Scientist: The target is an archaeal type II toxin-antitoxin system RelE/ParE family toxin: MNYEVHLSSNAYSFLKRLEKGYRTRIIGKLEMLSREPYMKDVKKIAGRKESLFRVRVGPYRILYEVLEEKKVILVIKIDKRSRVYR

The starting nanobody, numbered sequentially, is: QVQLVESGGGLVQAGGSLRLSCAASRRADGLLTMAWFRQAPGKEREFVAKILWLIGRTTYGDSVKGRFTISRDNAEYLVYLQMDSLKPEDTAVYYCAASRALPFNNRPESYKYWGQGTQVTVSS

Folding the sequences together gives this model.
Amino acid sequence: MNYEVHLSSNAYSFLKRLEKGYRTRIIGKLEMLSREPYMKDVKKIAGRKESLFRVRVGPYRILYEVLEEKKVILVIKIDKRSRVYR
Amino acid sequence: QVQLVESGGGLVQAGGSLRLSCAASRRADGLLTMAWFRQAPGKEREFVAKILWLIGRTTYGDSVKGRFTISRDNAEYLVYLQMDSLKPEDTAVYYCAASRALPFNNRPESYKYWGQGTQVTVSS
């Protein structure tokens, strides 16, 4: 494994409240990202943050930043998109 | 500031069992990984076991697989190490360690918080 994964307070709190099944799936995805932060199913988010990315796990999205100098993935936010058209 | 306190160390005969405990202080909110390391005299710290707090997944060092079990108290930041079938080679100071990260590796450098250690001595 090449990258350490860090959670923001918001992401940590969200995971803690989540059903165990999805919590396990999200942690599993973070483990995959720690080995391949730029894997195929990740989308780079356009804008001024050069290292900002998004990946999906079921109905949830993980927003994260890759800090290459420190070999760190910072998970900024995890949310559920229950209304796509809002 | 997270403080970790180990307990349960001692002297035990080869083939015996011992259970270590590690309690995290009240400021443990946000810890994601807790682990045990050990260090014998003249050696580097060796990974023993870890647990990913949010899901309970465990990982073990090769030298202890099948003999040691890490577990947690679901209600508290309290971690146990059950050590069975102890050997003289298991003699070491055992350290509890914790991280606010998900290191997905077993290196001591990935852990920010450390206890003072508890001595385990296994006699022949």
């Amino acid at each position: 494994m090449n990258y350490e994964v860090h959670l923001s307070s918001n992401a940590y709190s969200f995971l803690k409240r989540l059903e165990k099944g999805y919590r396990t799936r999200i942690i599993g995805k973070l483990e995959m990202l720690s080995r391949e932060p730029y894997m195929k199913d990740v989308k780079k988010i356009a804008g001024r943050k050069e290292s900002l990315f998004r990946v999906r796990v079921g109905p949830y999205r993980i927003l994260y930043e890759v800090l290459e100098e420190k070999k760190v993935i910072l998970v900024i936010k995890i949310d559920k998109r229950s209304r796509v058209y809002r | 500031q997270v403080q970790l306190v180990e307990s349960g160390g001692g002297l035990v005969q080869a083939g015996g069992s011992l259970r270590l405990s590690c309690a995290a202080s009240r400021r443990a909110d946000g810890l994601l990984t807790m682990a045990w390391f050990r260090q014998a005299p003249g050696k580097e710290r060796e990974f023993v076991a870890k647990i990913l707090w949010l899901i309970g997944r465990t990982t073990y060092g090769d030298s202890v697989k099948g003999r040691f079990t890490i577990s947690r108290d679901n209600a508290e930041y309290l971690v146990y190490l059950q050590m069975d079938s102890l050997k003289p080679e298991d003699t070491a100071v055992y350290y509890c360690a914790a991280s606010r990260a998900l290191p997905f590796n077993n290196r001591p450098e990935s852990y920010k918080y450390w206890g003072q250690g508890t001595q385990v001595t296994v006699s022949s």

Colleague: All structures and outcomes here are computed predictions, not measurements.

Scientist: What's the verdict on the binder substitutions p.Pro103Arg and p.Phe104Trp, in CDR3?

Colleague: Neutral. Predicted binding is about the same, so the parent sequence stays. Arg103 gains a salt bridge to target Glu4, but binder Ser110 loses its hydrogen bond there. Trp104 hydrogen-bonds to target Ser34 while giving up packing against Val5 and Leu30. These trades may cancel.

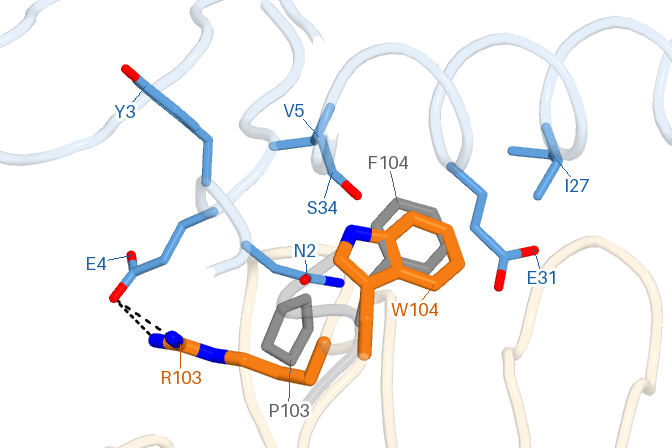
Substitutions p.Pro103Arg and p.Phe104Trp, old side chains gray and new orange, with target Glu4, Val5 and Ser34 in blue. In every panel, a dashed line is a polar contact in that particular model; the description keeps to bonds found in a majority of the models.

Scientist: Do p.Leu54Tyr in CDR2 and p.Leu102Ile in CDR3 hurt binding?

Colleague: Yes, predicted binding suffers badly. In the parent sequence, Leu54 rests against target Tyr12, Leu15 and Arg23, and Leu102 pairs backbones with target Val5. The variant has no reliable placement, so contacts can't show which substitution is responsible.

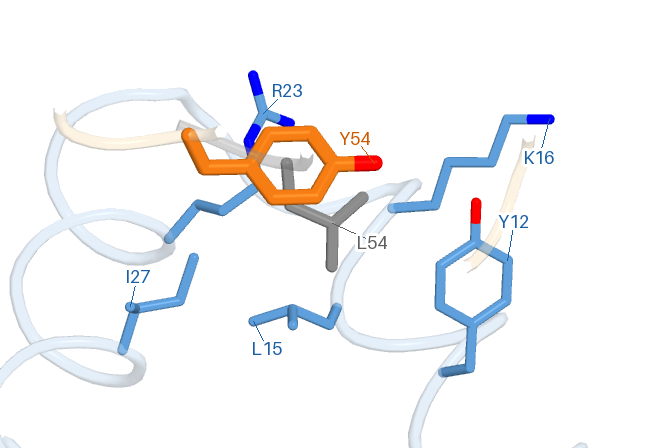
Substitution p.Leu54Tyr with target Tyr12, Leu15 and Arg23.

Scientist: Do p.Leu32Tyr in CDR1 and p.Phe104Arg favour binding or disfavour it?

Colleague: Neither, the prediction suggests. Tyr32 keeps target Leu7 but loses Tyr12. Arg104 leaves phenylalanine's largely hydrophobic site and hydrogen-bonds to the target backbone at Asn2, Lys70 and Lys71. That may offset the lost packing and the hydrogen bonds lost by binder Leu54 and Ser110.

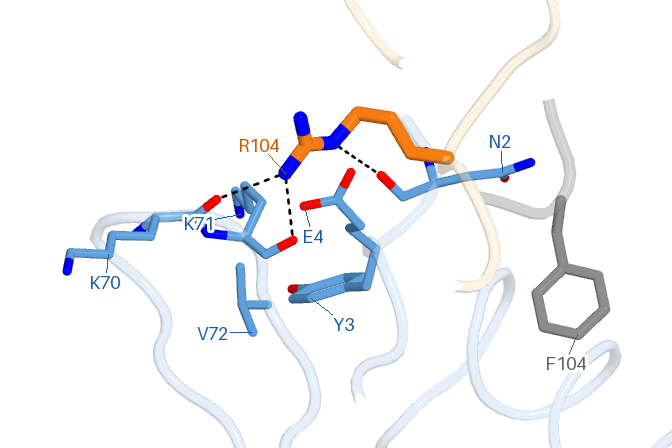
Substitution p.Phe104Arg with target Asn2, Lys70 and Lys71, the old binder overlaid on the new pose.

Scientist: Does the variant with p.Phe104His and p.Ser110Gly, both in CDR3, gain or lose affinity?

Colleague: It gains predicted affinity and becomes the parent sequence. His104 lies against target Asn2 and Tyr3, with a backbone hydrogen bond to Asn2, while Gly110 gives up serine's bond to target Glu4. With phenylalanine's packing also gone, the contacts don't readily explain the gain.

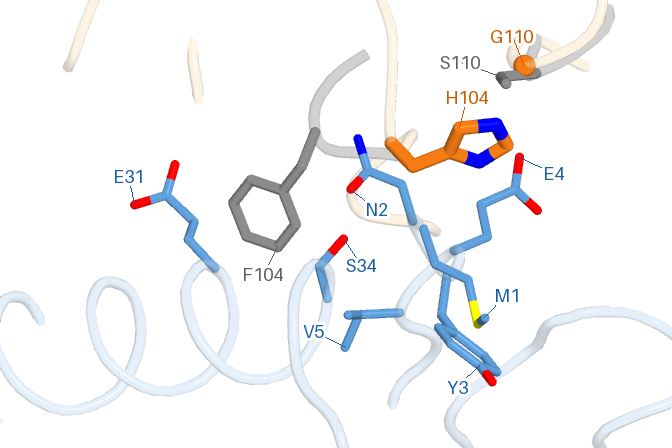
Substitutions p.Phe104His and p.Ser110Gly with target Asn2, Tyr3 and Glu4.

Scientist: Does the nanobody bind better with p.Leu31Tyr in CDR1 and p.Leu52Lys in CDR2?

Colleague: No, worse, as modelled. Tyr31 keeps the backbone bond to target Tyr12, and Lys52 forms a salt bridge with target Glu31, which leucine only grazes. However, binder His104 loses its bond to target Asn2 and its contact with Tyr3. The bridge may not repay the cost of stripping water from lysine.

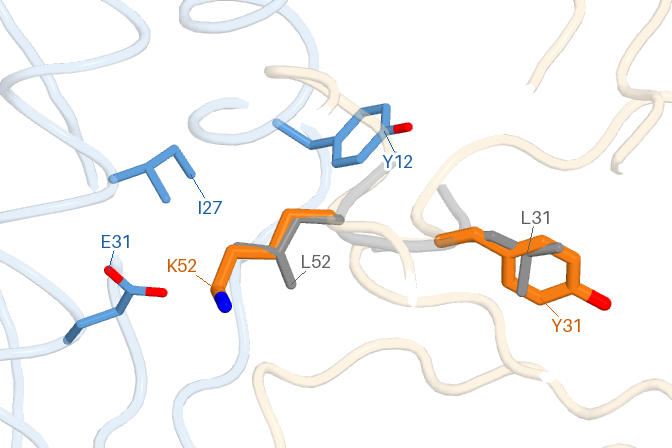
Substitutions p.Leu31Tyr and p.Leu52Lys with target Tyr12, Ile27 and Glu31.

Scientist: Is binding enhanced by p.Leu54Ile and p.Ile55Asp, in CDR2?

Colleague: No, it's predicted to be greatly diminished. Ile54 packs more widely but loses the backbone bond to target Arg23. Asp55 retains only target Ile27, losing Arg23 and Thr24, and binder His104 loses its backbone bond. A carboxylate probably suits this helical surface poorly, though neither substitution is tested alone.

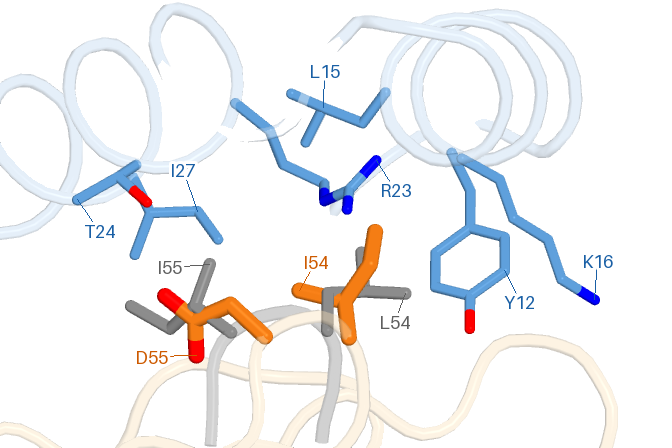
Substitutions p.Leu54Ile and p.Ile55Asp with target Arg23, Thr24 and Ile27.

Scientist: What's the verdict on p.Gly30Val in CDR1 with p.Leu54Arg?

Colleague: Unfavourable, with far weaker predicted binding. Gly30 only skims target Tyr12, while Leu54 sits against target Tyr12 and Leu15. A long, charged arginine may fit that nonpolar patch badly, but the variant's structure is too uncertain to tell.

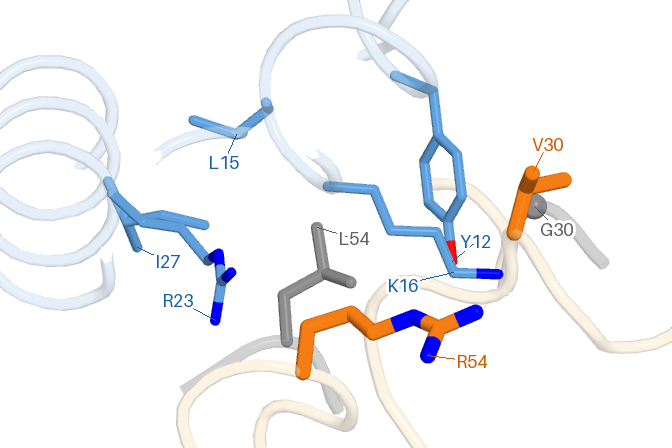
Substitutions p.Gly30Val and p.Leu54Arg, overlaid on the earlier pose, with target Tyr12, Leu15 and Arg23.

Scientist: Does p.Gly30Val hurt binding when paired with p.Leu31Asn?

Colleague: Yes, modelled binding weakens. Val30 adds no real contact, and Asn31 loses leucine's backbone hydrogen bond to target Tyr12, although binder Asp29 gains one. The loop may need glycine's flexibility or leucine's bulk to hold its shape.

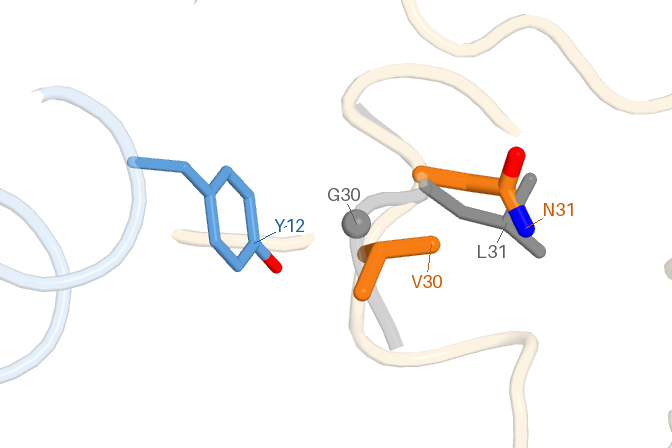
Substitutions p.Gly30Val and p.Leu31Asn with target Tyr12.

Scientist: Do p.Arg57Gln in CDR2 and p.Leu102Trp favour binding or disfavour it?

Colleague: They disfavour it, by prediction. Trp102 keeps the backbone pairing with target Val5, reaches target Ile27 and Leu30, and hydrogen-bonds to target Glu31. Uncharged Gln57 loses the salt bridge to that glutamate, which may outweigh the extra packing.

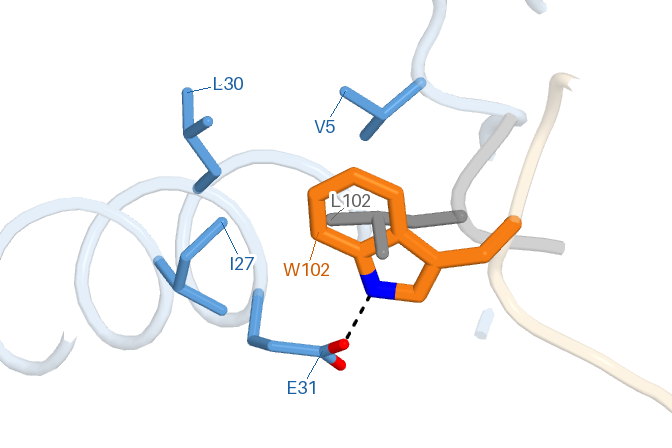
Substitution p.Leu102Trp with target Val5, Ile27, Leu30 and Glu31.

Scientist: Explain whether the variant with p.Ile55Trp and p.His104Gln gains or loses affinity.

Colleague: It loses a great deal of predicted affinity. The parent sequence sets Ile55 against target Arg23, Thr24 and Ile27, and His104 against target Asn2 and Tyr3. Tryptophan might crowd the helix, but without a trustworthy pose that remains a guess.

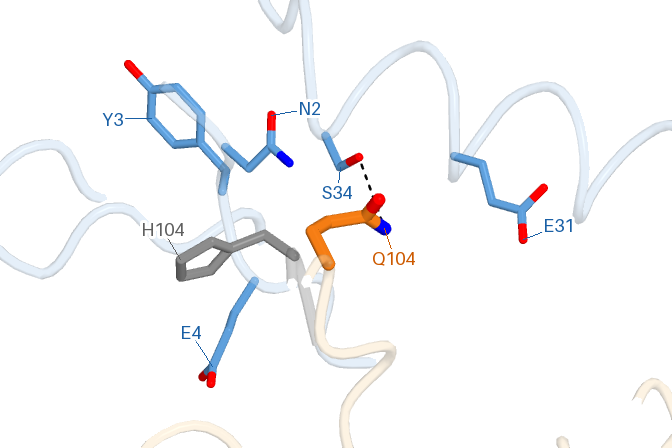
Substitution p.His104Gln with target Asn2 and Tyr3.

Scientist: Does the nanobody bind better with p.Gly30Val and p.Pro103Tyr?

Colleague: No, it's expected to bind worse. Val30 still only brushes target Tyr12. Tyr103 packs against target Glu4, which proline scarcely reaches, and binder His104 swaps its bond to target Asn2 for one to Ser34. Binder Asp29 loses its salt bridge to target Lys16. Val30 recurs in weaker variants, making it suspect, but never appears alone.

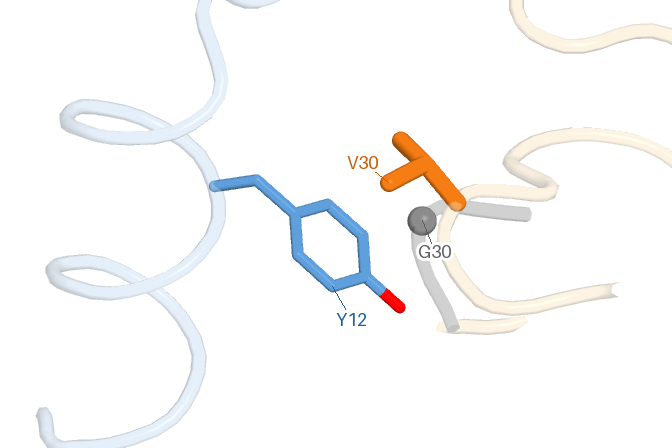
Substitution p.Gly30Val with target Tyr12.

Scientist: Is binding enhanced by p.Asp29Glu in CDR1 with p.His104Phe?

Colleague: No, predicted binding is essentially unaltered. Glu29 keeps the charge but loses the bridge to target Lys16, perhaps because it is longer. The restored Phe104 lacks histidine's backbone bond and contacts only target Asn2. Binder Leu102 gains target Leu30, possibly compensating.

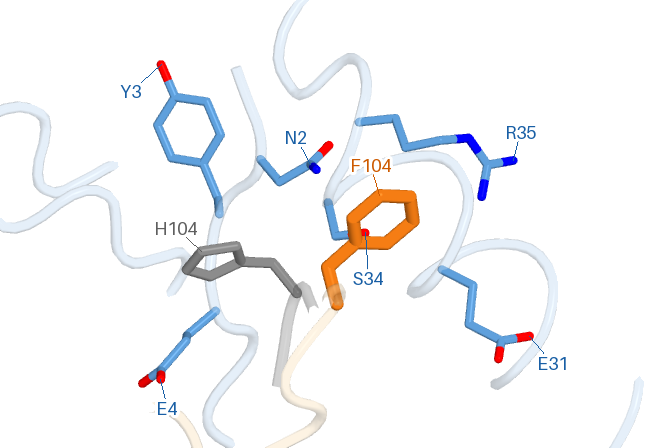
Substitution p.His104Phe with target Asn2, Glu31 and Ser34.

Scientist: What's the verdict on p.Pro103Leu with p.His104Phe?

Colleague: Favourable: predicted binding improves greatly, and this becomes the parent sequence. Leu103 packs against target Glu4, and Phe104 moves from histidine's site to settle between the target's strand, at Val5, and its helix, at Ile27, Leu30, Glu31 and Ser34. Binder Asp29 gains a hydrogen bond to target Tyr12 as binder Leu31 loses one. Phe104 brings no net gain alongside Glu29, so replacing rigid proline may help seat the ring, though no variant isolates that effect.

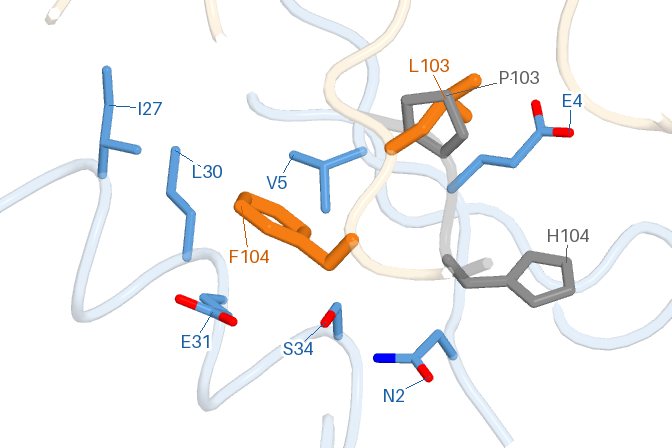
Substitutions p.Pro103Leu and p.His104Phe with target Glu4, Val5, Ile27 and Leu30.

Scientist: Do p.Leu54Asp and p.Gly110Thr hurt binding?

Colleague: Yes, computed binding drops. Asp54 gains a salt bridge to target Arg23 and a backbone bond to target Lys20, but abandons target Leu15 and Ile27. Binder Trp53 picks up nearby packing, apparently without replacing leucine's hydrophobic fit. Thr110, like glycine, hardly meets target Glu4.

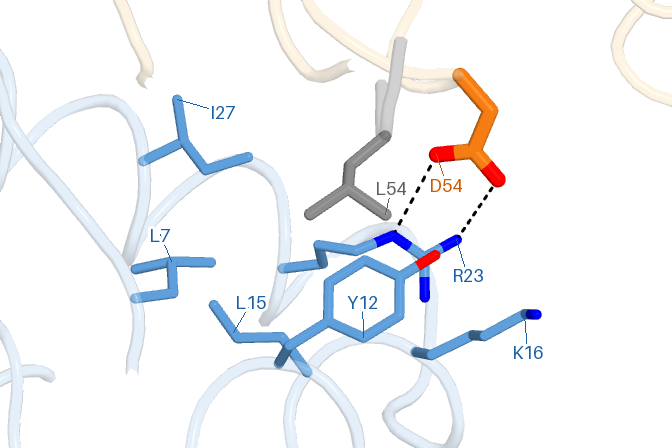
Substitution p.Leu54Asp with target Leu15, Arg23 and Ile27.

Scientist: Do p.Asp29Lys and, in CDR3, p.Ala101Thr favour binding or disfavour it?

Colleague: They're predicted to disfavour it. Thr101 rests on target His6 as alanine does, but Lys29 loses aspartate's contacts with target Tyr12 and Lys16. Putting a positive charge near that lysine seems the likelier cause.

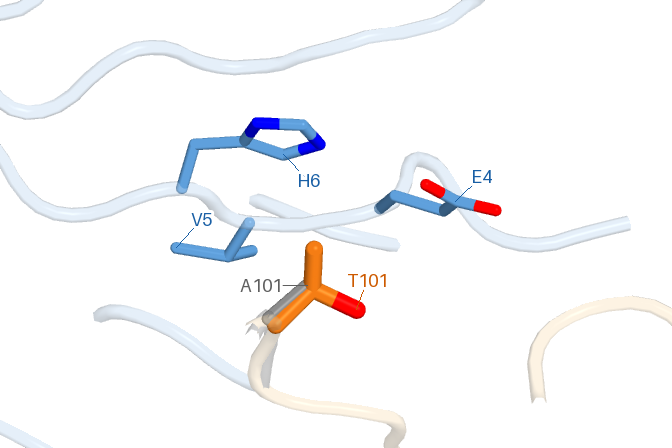
Substitution p.Ala101Thr with target Glu4, Val5 and His6.

Scientist: Does the variant with p.Arg57Tyr and p.Phe104Tyr gain or lose affinity against the parent sequence?

Colleague: It loses modelled affinity. Tyr104 keeps most of phenylalanine's packing and hydrogen-bonds to the backbone of target Ile27. Tyr57 makes no lasting contact, so losing the salt bridge to target Glu31 is again a plausible cause.

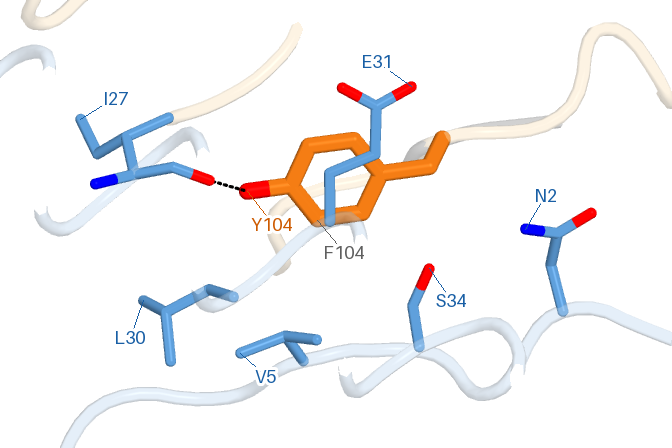
Substitution p.Phe104Tyr with target Val5, Ile27, Leu30 and Glu31.

Scientist: Does the nanobody bind better with p.Leu102Asn and p.Phe104Met?

Colleague: No, far worse in the prediction. Polar Asn102 loses the backbone pairing and packing with target Val5, and Met104 leaves phenylalanine's site without settling elsewhere. Binder Leu103 shifts onto target Val5 and Leu30, while binder Asp29 and Gly30 lose their bonds to target Tyr12. Disturbing CDR3 appears to unsettle CDR1 too.

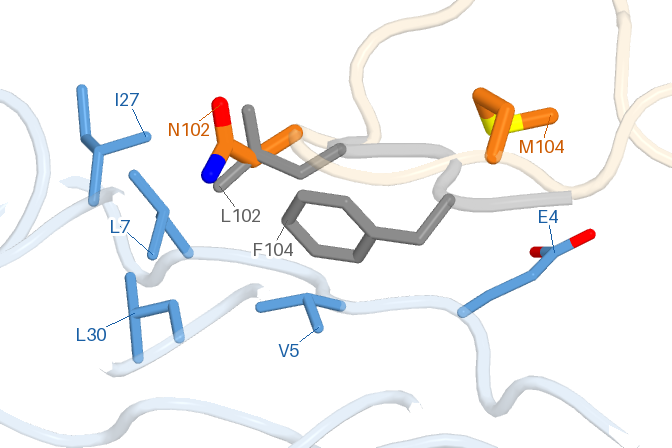
Substitutions p.Leu102Asn and p.Phe104Met with target Val5 and Leu30, the old binder overlaid on the new pose.

Scientist: Which design is best overall?

Colleague: The one carrying p.Pro103Leu and p.Ser110Gly, with Phe104 restored. It has a confidently modelled interface and is predicted to bind far better than the start: QVQLVESGGGLVQAGGSLRLSCAASRRADGLLTMAWFRQAPGKEREFVAKILWLIGRTTYGDSVKGRFTISRDNAEYLVYLQMDSLKPEDTAVYYCAASRALLFNNRPEGYKYWGQGTQVTVSS

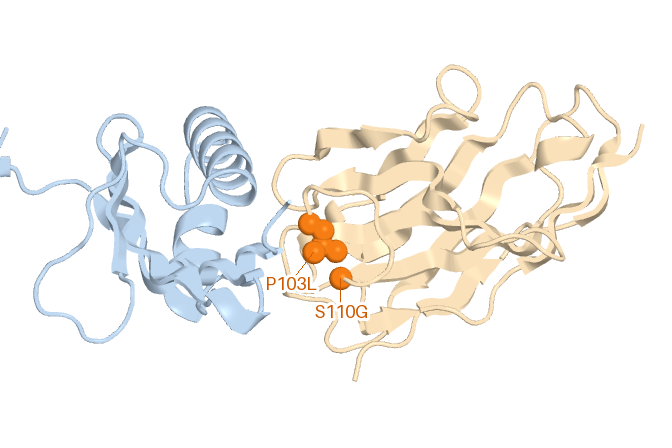
The final complex, target pale blue and binder pale orange, with the changes p.Pro103Leu and p.Ser110Gly as orange spheres.

Scientist: What does this target want from a binder?

Colleague: The predictions favour hydrophobic packing flanked by complementary charges. In CDR3, they favour Leu102 pairing backbones with target Val5, and Phe104 between strand and helix, accompanied by Leu103 and Gly110. In CDR2, aliphatic Leu54 and Ile55 cover the target helices around Leu15 and Ile27, while positive Arg57 meets target Glu31. In CDR1, acidic Asp29 meets target Lys16 and joins binder Gly30 and Leu32 around target Tyr12.

Since substitutions come in pairs, the cautions are inferences: avoid charge or aromatic bulk at binder positions 54 and 55, valine at 30, lysine at 29, and replacing Arg57 or Leu102. Position 104 tolerates several side chains, but the best design seats phenylalanine there. An added salt bridge or hydrogen bond is no assurance of better predicted binding when existing contacts are lost.